Client: The target is the anti-sigma factor antagonist from Bacillota.

Target sequence: MKHQFKDGTLYFYFYGELDNLTVCNLKQICIDLIDQYQPKTVKLDFEEVSFVDSTGIGFVLARYKQLQKYHGELIICNLSKVNHRIFEMSGIFQLMKEERNGVKL

Starting nanobody: EVQLVESGGGLVQAGGSLRLSCAASGSIFSDSVMGWYRQAPGKQRVVVASIISGGITIYSNSVKGRFTISRDNAKNTVYLQMNSLKPEDTAVYYCWLLNSNGRSYWGQGTQVTVSS

Backbone model:
Amino acid sequence: MKHQFKDGTLYFYFYGELDNLTVCNLKQICIDLIDQYQPKTVKLDFEEVSFVDSTGIGFVLARYKQLQKYHGELIICNLSKVNHRIFEMSGIFQLMKEERNGVKL
Amino acid sequence: EVQLVESGGGLVQAGGSLRLSCAASGSIFSDSVMGWYRQAPGKQRVVVASIISGGITIYSNSVKGRFTISRDNAKNTVYLQMNSLKPEDTAVYYCWLLNSNGRSYWGQGTQVTVSS
């Protein structure tokens, strides 16, 4: 996982799988960075993510809830077709927006 | 393997209430997402509500404020309390589960019919 903060936006770039093992390792780091920067916008980039399960969905929703404390916005970026289906099935887009290559979907 | 069994559907007059239940059995992990979809005649299956094991809920805008999703993690059961029912809520309601192994499962569905 890589991150960048620029112009009020905190970017997270995830790689590989977003499952129980990987969420366990990166959860606290993401929590701390959001609390530190109190960003207006967080963008979660999934371009290099091959697999997401229910633990990954739970992680995203928990970050959404964390951001509501700061009136911040969460945006999901660059989902594969397969991972997009999982996000869509969960209903998560009732709460947050998605983008591809910086273009609102 | 996971099996989902819905119950509680039926015929109700507009303004009435129903409570749907879905019992999940098999290899269910505590991090699962559970929820309800519905499919009206001639339309696509769409999300109604979802809940994660930690209690965060998601509702479609059409049901927000009228429907309440809840879960009993000890029984692996999800509930949908449907109040102020409208004829447009008429659909087959499907229970859905996403497990932490990446597999998803569907119930067979239960019919809800709301008469005017």

Consultant: All structures and binding changes here are computed predictions, not measurements.

Client: Numbering each chain sequentially, the first candidate is p.Ser32Tyr in the binder's CDR1, where serine only grazes target Ser54. What happens?

Consultant: Predicted affinity is lower. Tyrosine also just grazes Ser54. Binder Tyr37 gains a hydrogen bond to the target's Glu88 backbone and binder Ile52 meets target Leu61, but binder Val33 loses target Ile57. These shifts don't clearly explain the drop.

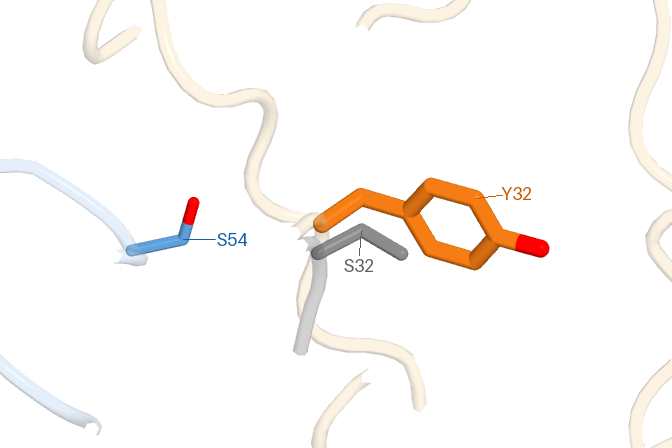
Edit p.Ser32Tyr beside target Ser54, with the old side chain gray, the new one orange and target residues blue. Dashes in these pictures mark polar contacts in a single prediction; the description keeps to bonds found in a majority of the models.

Client: What about p.Ser32Lys + p.Leu98Trp? Ser32 skims target Ser54, while Leu98 in CDR3 rests against target Ser54 and Ile86.

Consultant: It scores far below the parent, and no reliable binding arrangement emerges. Tryptophan may be too bulky, but the lysine could also be responsible.

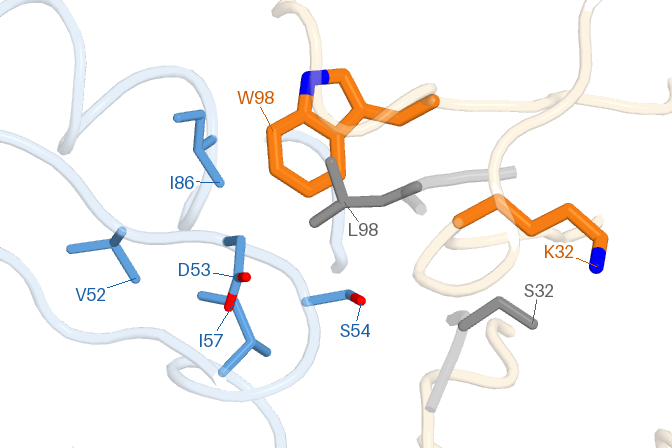
Edits p.Ser32Lys + p.Leu98Trp near target Ser54 and Ile86.

Client: And p.Leu98Ile alone, at that contact with target Ser54 and Ile86?

Consultant: Predicted binding is weaker. The binder's placement is uncertain, so a poor fit from branching nearer the backbone is only a guess.

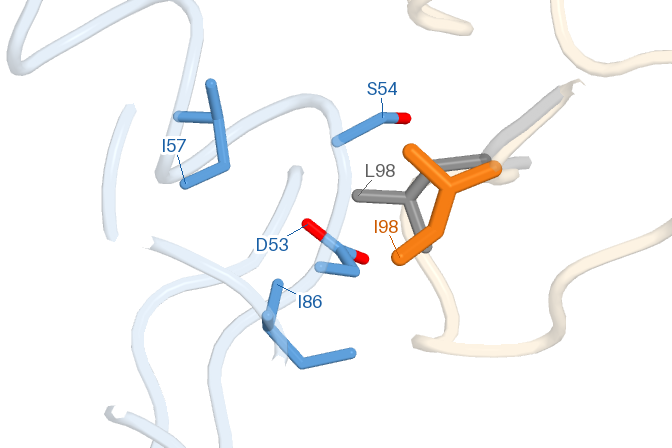
Edit p.Leu98Ile overlaid on the parent's pose, near target Ser54 and Ile86.

Client: How does p.Leu98Tyr do in place of that same leucine?

Consultant: Predicted affinity is higher, and this becomes the parent. Tyrosine keeps both contacts, adds target Asp53 and hydrogen-bonds to the target's Val52 backbone. Its ring probably supplies packing while its hydroxyl reaches a partner leucine cannot use.

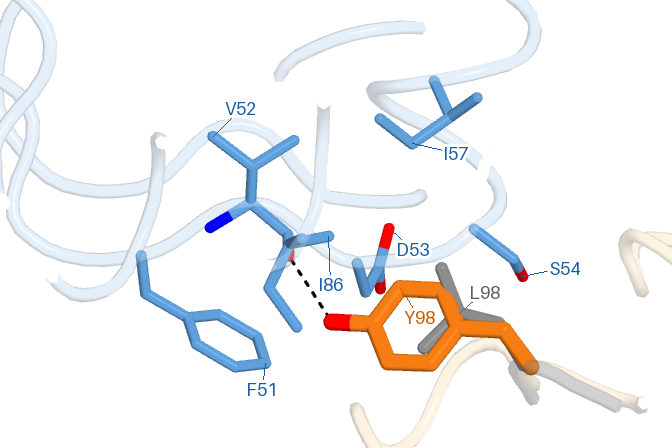
Edit p.Leu98Tyr among target Val52, Asp53, Ser54 and Ile86.

Client: Next is p.Ile56Trp + p.Gly102Trp. Ile56 in CDR2 lies against target Leu61, Ala62 and Lys65; Gly102 in CDR3 brushes target Phe51 and Asp53.

Consultant: Predicted binding is much weaker. Trp56 trades Ala62 for target Tyr64 and Leu95, and Trp102 covers target Glu17, Phe51, Val52 and Asp53. Binder Asp31 gains a hydrogen bond to target Thr55, but binder Asn99 loses one to target Ser54. The added bulk may shift CDR3.

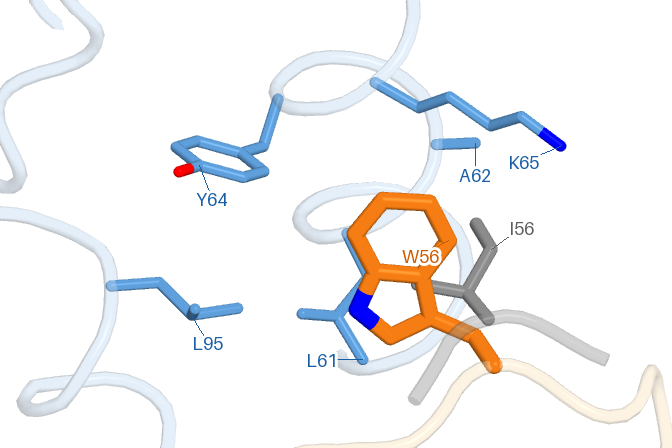
Edit p.Ile56Trp near target Leu61, Tyr64, Lys65 and Leu95.

Client: What of p.Ile52Gly + p.Tyr98Leu? Ile52 in CDR2 contacts target Gly58 and Leu61, and Tyr98 bonds to target Val52.

Consultant: This scores below the parent. Gly52 makes no lasting contact, and Leu98 keeps only target Ser54 and Ile86. Either loss could account for it.

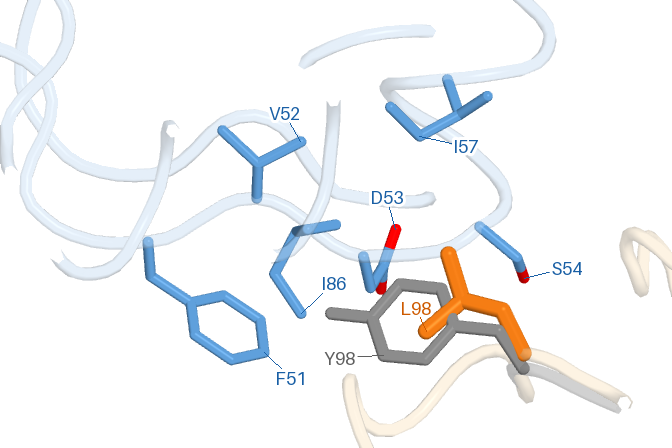
Edit p.Tyr98Leu near target Val52, Asp53, Ser54 and Ile86.

Client: In CDR3, Asn99 hydrogen-bonds to target Ser54 through its own backbone. Does p.Asn99Ser matter?

Consultant: Predicted affinity is essentially unchanged, so the parent stays. Serine keeps the same bonds, presumably because they need only the binder's main chain.

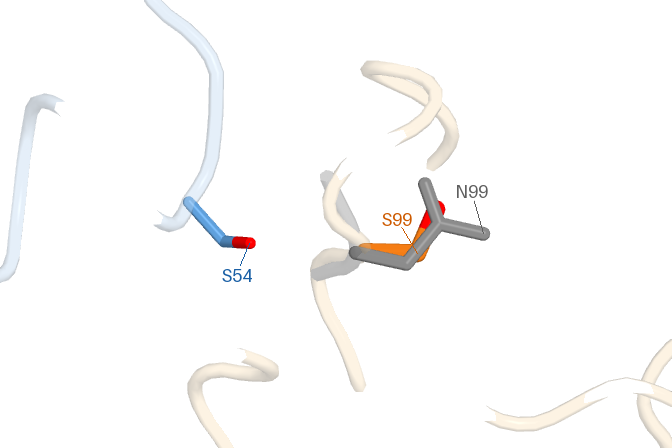
Edit p.Asn99Ser beside target Ser54.

Client: Consider p.Asp31Tyr + p.Tyr98Met. The backbone of Asp31 in CDR1 bonds to target Ser54; Tyr98 engages target Val52, Asp53, Ser54 and Ile86.

Consultant: Predicted affinity is far lower, with no dependable pose. Methionine lacks tyrosine's ring and hydroxyl, though its effect can't be separated from that of Tyr31.

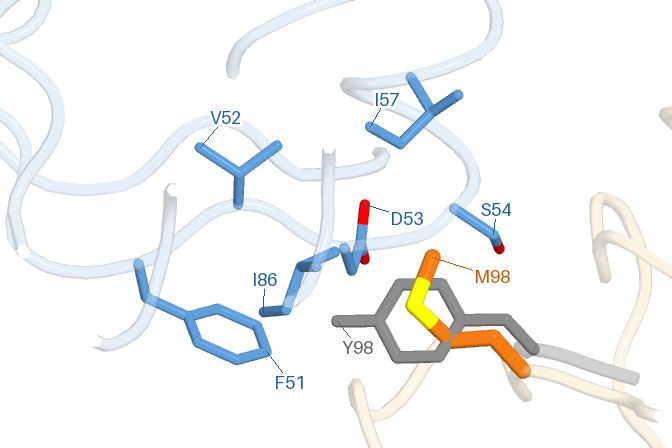
Edit p.Tyr98Met near target Val52, Asp53, Ser54 and Ile86.

Client: How about p.Ser50Thr + p.Asn101Gly? Ser50 in CDR2 hydrogen-bonds to the target's Ser90 backbone, and Asn101 in CDR3 hardly reaches target Phe51.

Consultant: It scores above the parent, and both edits carry forward. Thr50 keeps the bond and adds packing against Ser90, plausibly through its extra methyl group. Gly101 lightly touches target Phe51 and Asp53 and may ease the loop's turn. Neither edit can be credited separately.

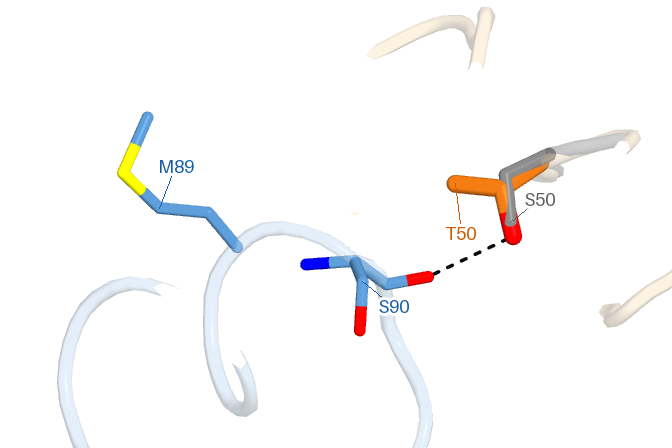
Edit p.Ser50Thr beside target Met89 and Ser90.

Client: And p.Tyr59Pro + p.Asn99Ser? Tyr59 in CDR2 grazes target Gln94, while Asn99 has its backbone bonds to target Ser54.

Consultant: Predicted binding is stronger, making this the parent. Both positions keep their contacts, while binder Asn61 gains a hydrogen bond to target Gln94 and binder Val47 leaves target Gly91. Since Ser99 is neutral in the earlier parent, proline may be repositioning its neighbours, but it isn't tested alone.

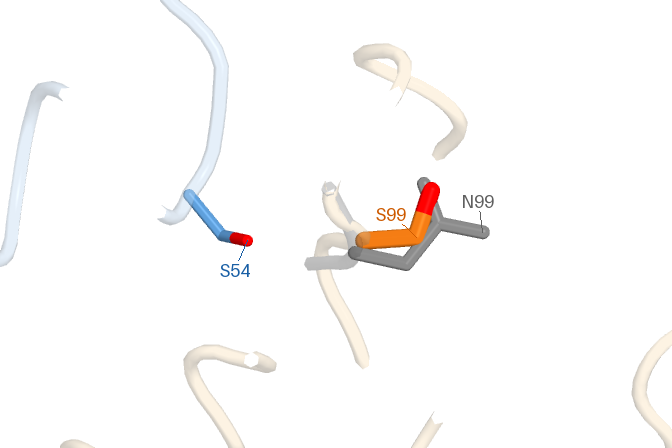
Edit p.Asn99Ser with target Ser54.

Client: Take p.Ile58Leu + p.Tyr98His. Ile58 in CDR2 nestles among target Leu61, Gly91, Gln94 and Leu95, and Tyr98 bonds to target Val52.

Consultant: That candidate scores far below the parent. Leu58 retains only Leu95, His98 loses the Val52 bond, and binder Asn61 loses its bond to Gln94. Both patches appear to suffer.

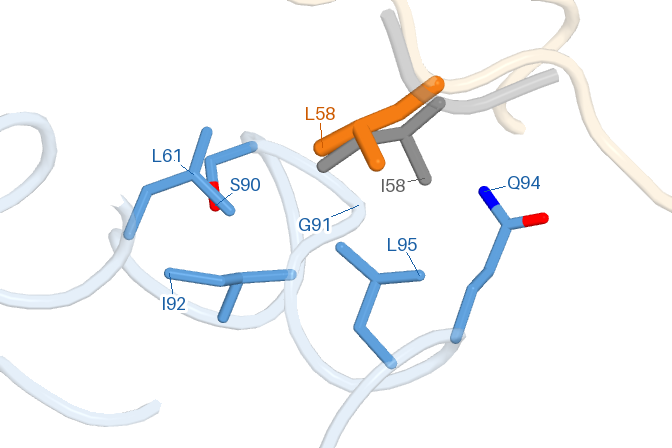
Edit p.Ile58Leu among target Leu61, Gly91, Gln94 and Leu95.

Client: What does p.Asp31Glu do, where the binder's backbone bonds to target Ser54?

Consultant: It scores about level with the parent and isn't kept. The backbone bond persists, so a longer acidic side chain seems to add nothing.

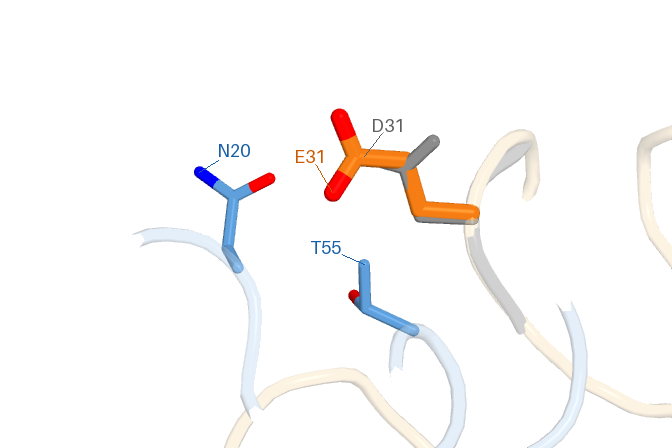
Edit p.Asp31Glu near target Asn20 and Thr55.

Client: Then p.Tyr98Asp + p.Ser104Asn? Tyr98 spans target Val52, Asp53, Ser54 and Ile86; Ser104 in CDR3 skims target Met89.

Consultant: Predicted binding is much weaker, and the binder can't be placed with confidence. Aspartate removes the ring and might repel target Asp53, although Asn104 may contribute.

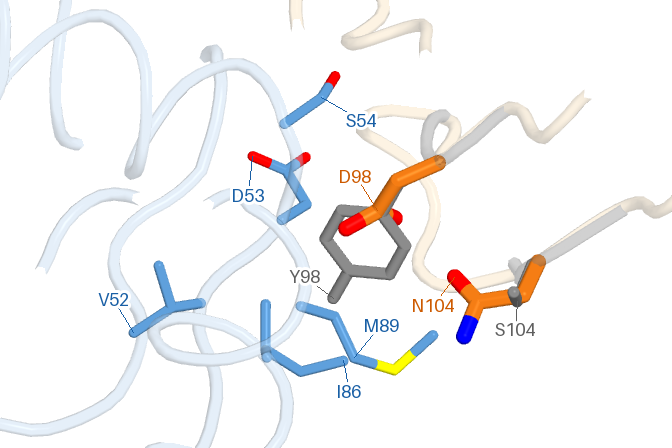
Edits p.Tyr98Asp + p.Ser104Asn overlaid on the parent's pose, near target Asp53, Ile86 and Met89.

Client: How does p.Thr50Leu + p.Ile58Leu fare? Thr50 bonds to and presses against target Ser90, and Ile58 touches target Leu61, Gly91, Gln94 and Leu95.

Consultant: Predicted affinity is lower. Leu50 still touches Ser90 but has no hydroxyl for the bond. Leu58 keeps only Gly91 and Leu95, and binder Asn61 again loses Gln94. Both Leu58 candidates shed contacts, suggesting isoleucine's shape fits better, though neither isolates it.

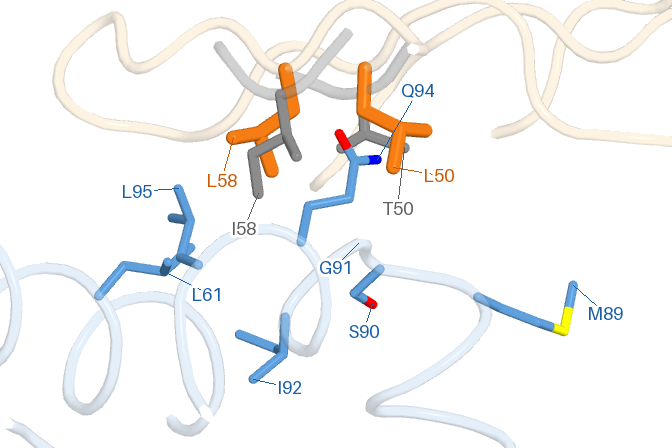
Edits p.Thr50Leu + p.Ile58Leu near target Leu61, Ser90, Gln94 and Leu95.

Client: Ser99 bonds to target Ser54 through its backbone. What follows from p.Ser99Ile?

Consultant: It scores below the parent. One bond to Ser54 survives, but the one joining the two backbones goes. A bulky, branched side chain may distort the main chain where serine and asparagine don't.

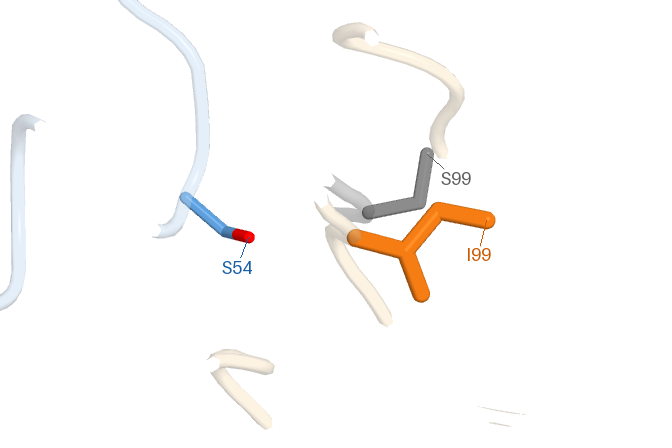
Edit p.Ser99Ile beside target Ser54.

Client: What about p.Ile56Gln + p.Gly101Ala? In this parent, Ile56 leans on target Leu61 and Lys65, and the Gly101 backbone bonds to target Asp53.

Consultant: Predicted affinity is much lower. Gln56 keeps only Leu61, while Ala101 loses the bond and merely brushes target Phe51. Reduced hydrophobic packing and a less flexible turn are both plausible causes.

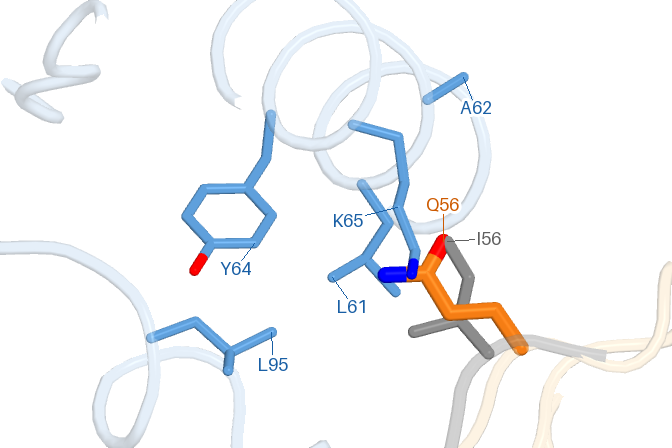
Edit p.Ile56Gln near target Leu61 and Lys65.

Client: And p.Tyr98His alone, replacing the tyrosine that bonds to the target's Val52 backbone?

Consultant: Predicted binding is far weaker. Histidine still contacts target Asp53, Ser54 and Ile86, but the Val52 bond disappears. It is probably too short to reach, and more polar than suits Ile86.

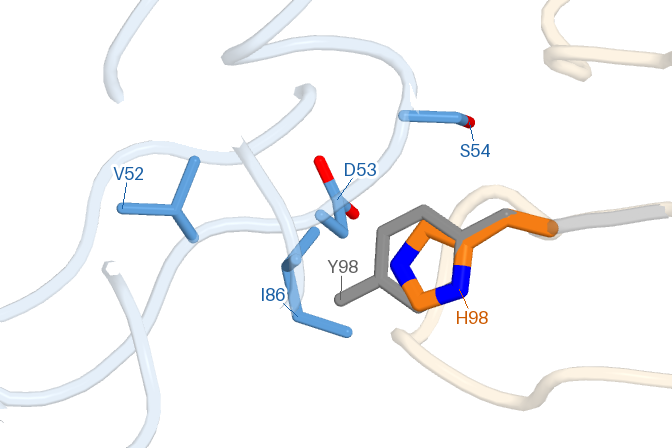
Edit p.Tyr98His among target Val52, Asp53, Ser54 and Ile86.

Client: In CDR3, the Ser100 backbone bonds to target Ser54. How does p.Ser100Arg compare?

Consultant: It scores above the parent and is kept. Arginine preserves that bond and adds packing against target Asn20, likely thanks to its length. No salt bridge is predicted.

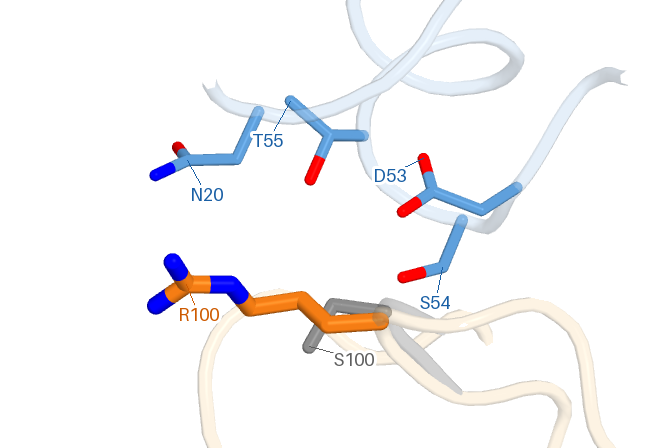
Edit p.Ser100Arg near target Asn20, Asp53, Ser54 and Thr55.

Client: Which design is best overall?

Consultant: The one carrying p.Ser50Thr + p.Tyr59Pro + p.Leu98Tyr + p.Asn99Ser + p.Ser100Arg + p.Asn101Gly. It scores far above the start, with a confidently predicted interface.

Final sequence: EVQLVESGGGLVQAGGSLRLSCAASGSIFSDSVMGWYRQAPGKQRVVVATIISGGITIPSNSVKGRFTISRDNAKNTVYLQMNSLKPEDTAVYYCWLYSRGGRSYWGQGTQVTVSS

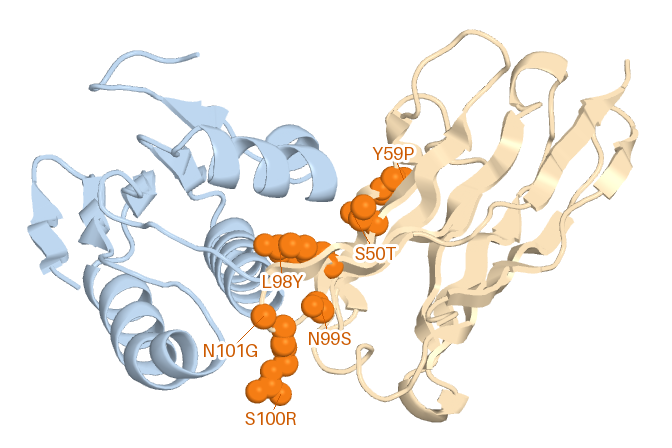
The final complex, with the target pale blue, the binder pale orange and side chains that differ from the start as orange spheres.

Client: So what does this target want from a binder?

Consultant: The predictions favor a CDR3 anchored on target Val52, Asp53 and Ser54. Binder position 98 does best with tyrosine, which combines packing with a bond to the target's backbone. Binder residues 99 to 101 bond through their own main chain: serine or asparagine suits 99, arginine at 100 adds reach to target Asn20, and glycine appears to suit 101.

Across the target's helices, they favor hydrophobic isoleucines at binder positions 52, 56 and 58 around target Leu61, and a small hydroxyl-bearing residue at 50 for target Ser90. Binder Pro59 may help, though all this evidence comes from paired edits. Binder Tyr37, Trp96 and Trp106 meet target Met89 but are untested.

The predictions argue against replacing binder Tyr98, or placing isoleucine at 99 or tyrosine at 32. They also disfavor tryptophans at 56 and 102 together, where extra contact comes with a lost hydrogen bond to target Ser54.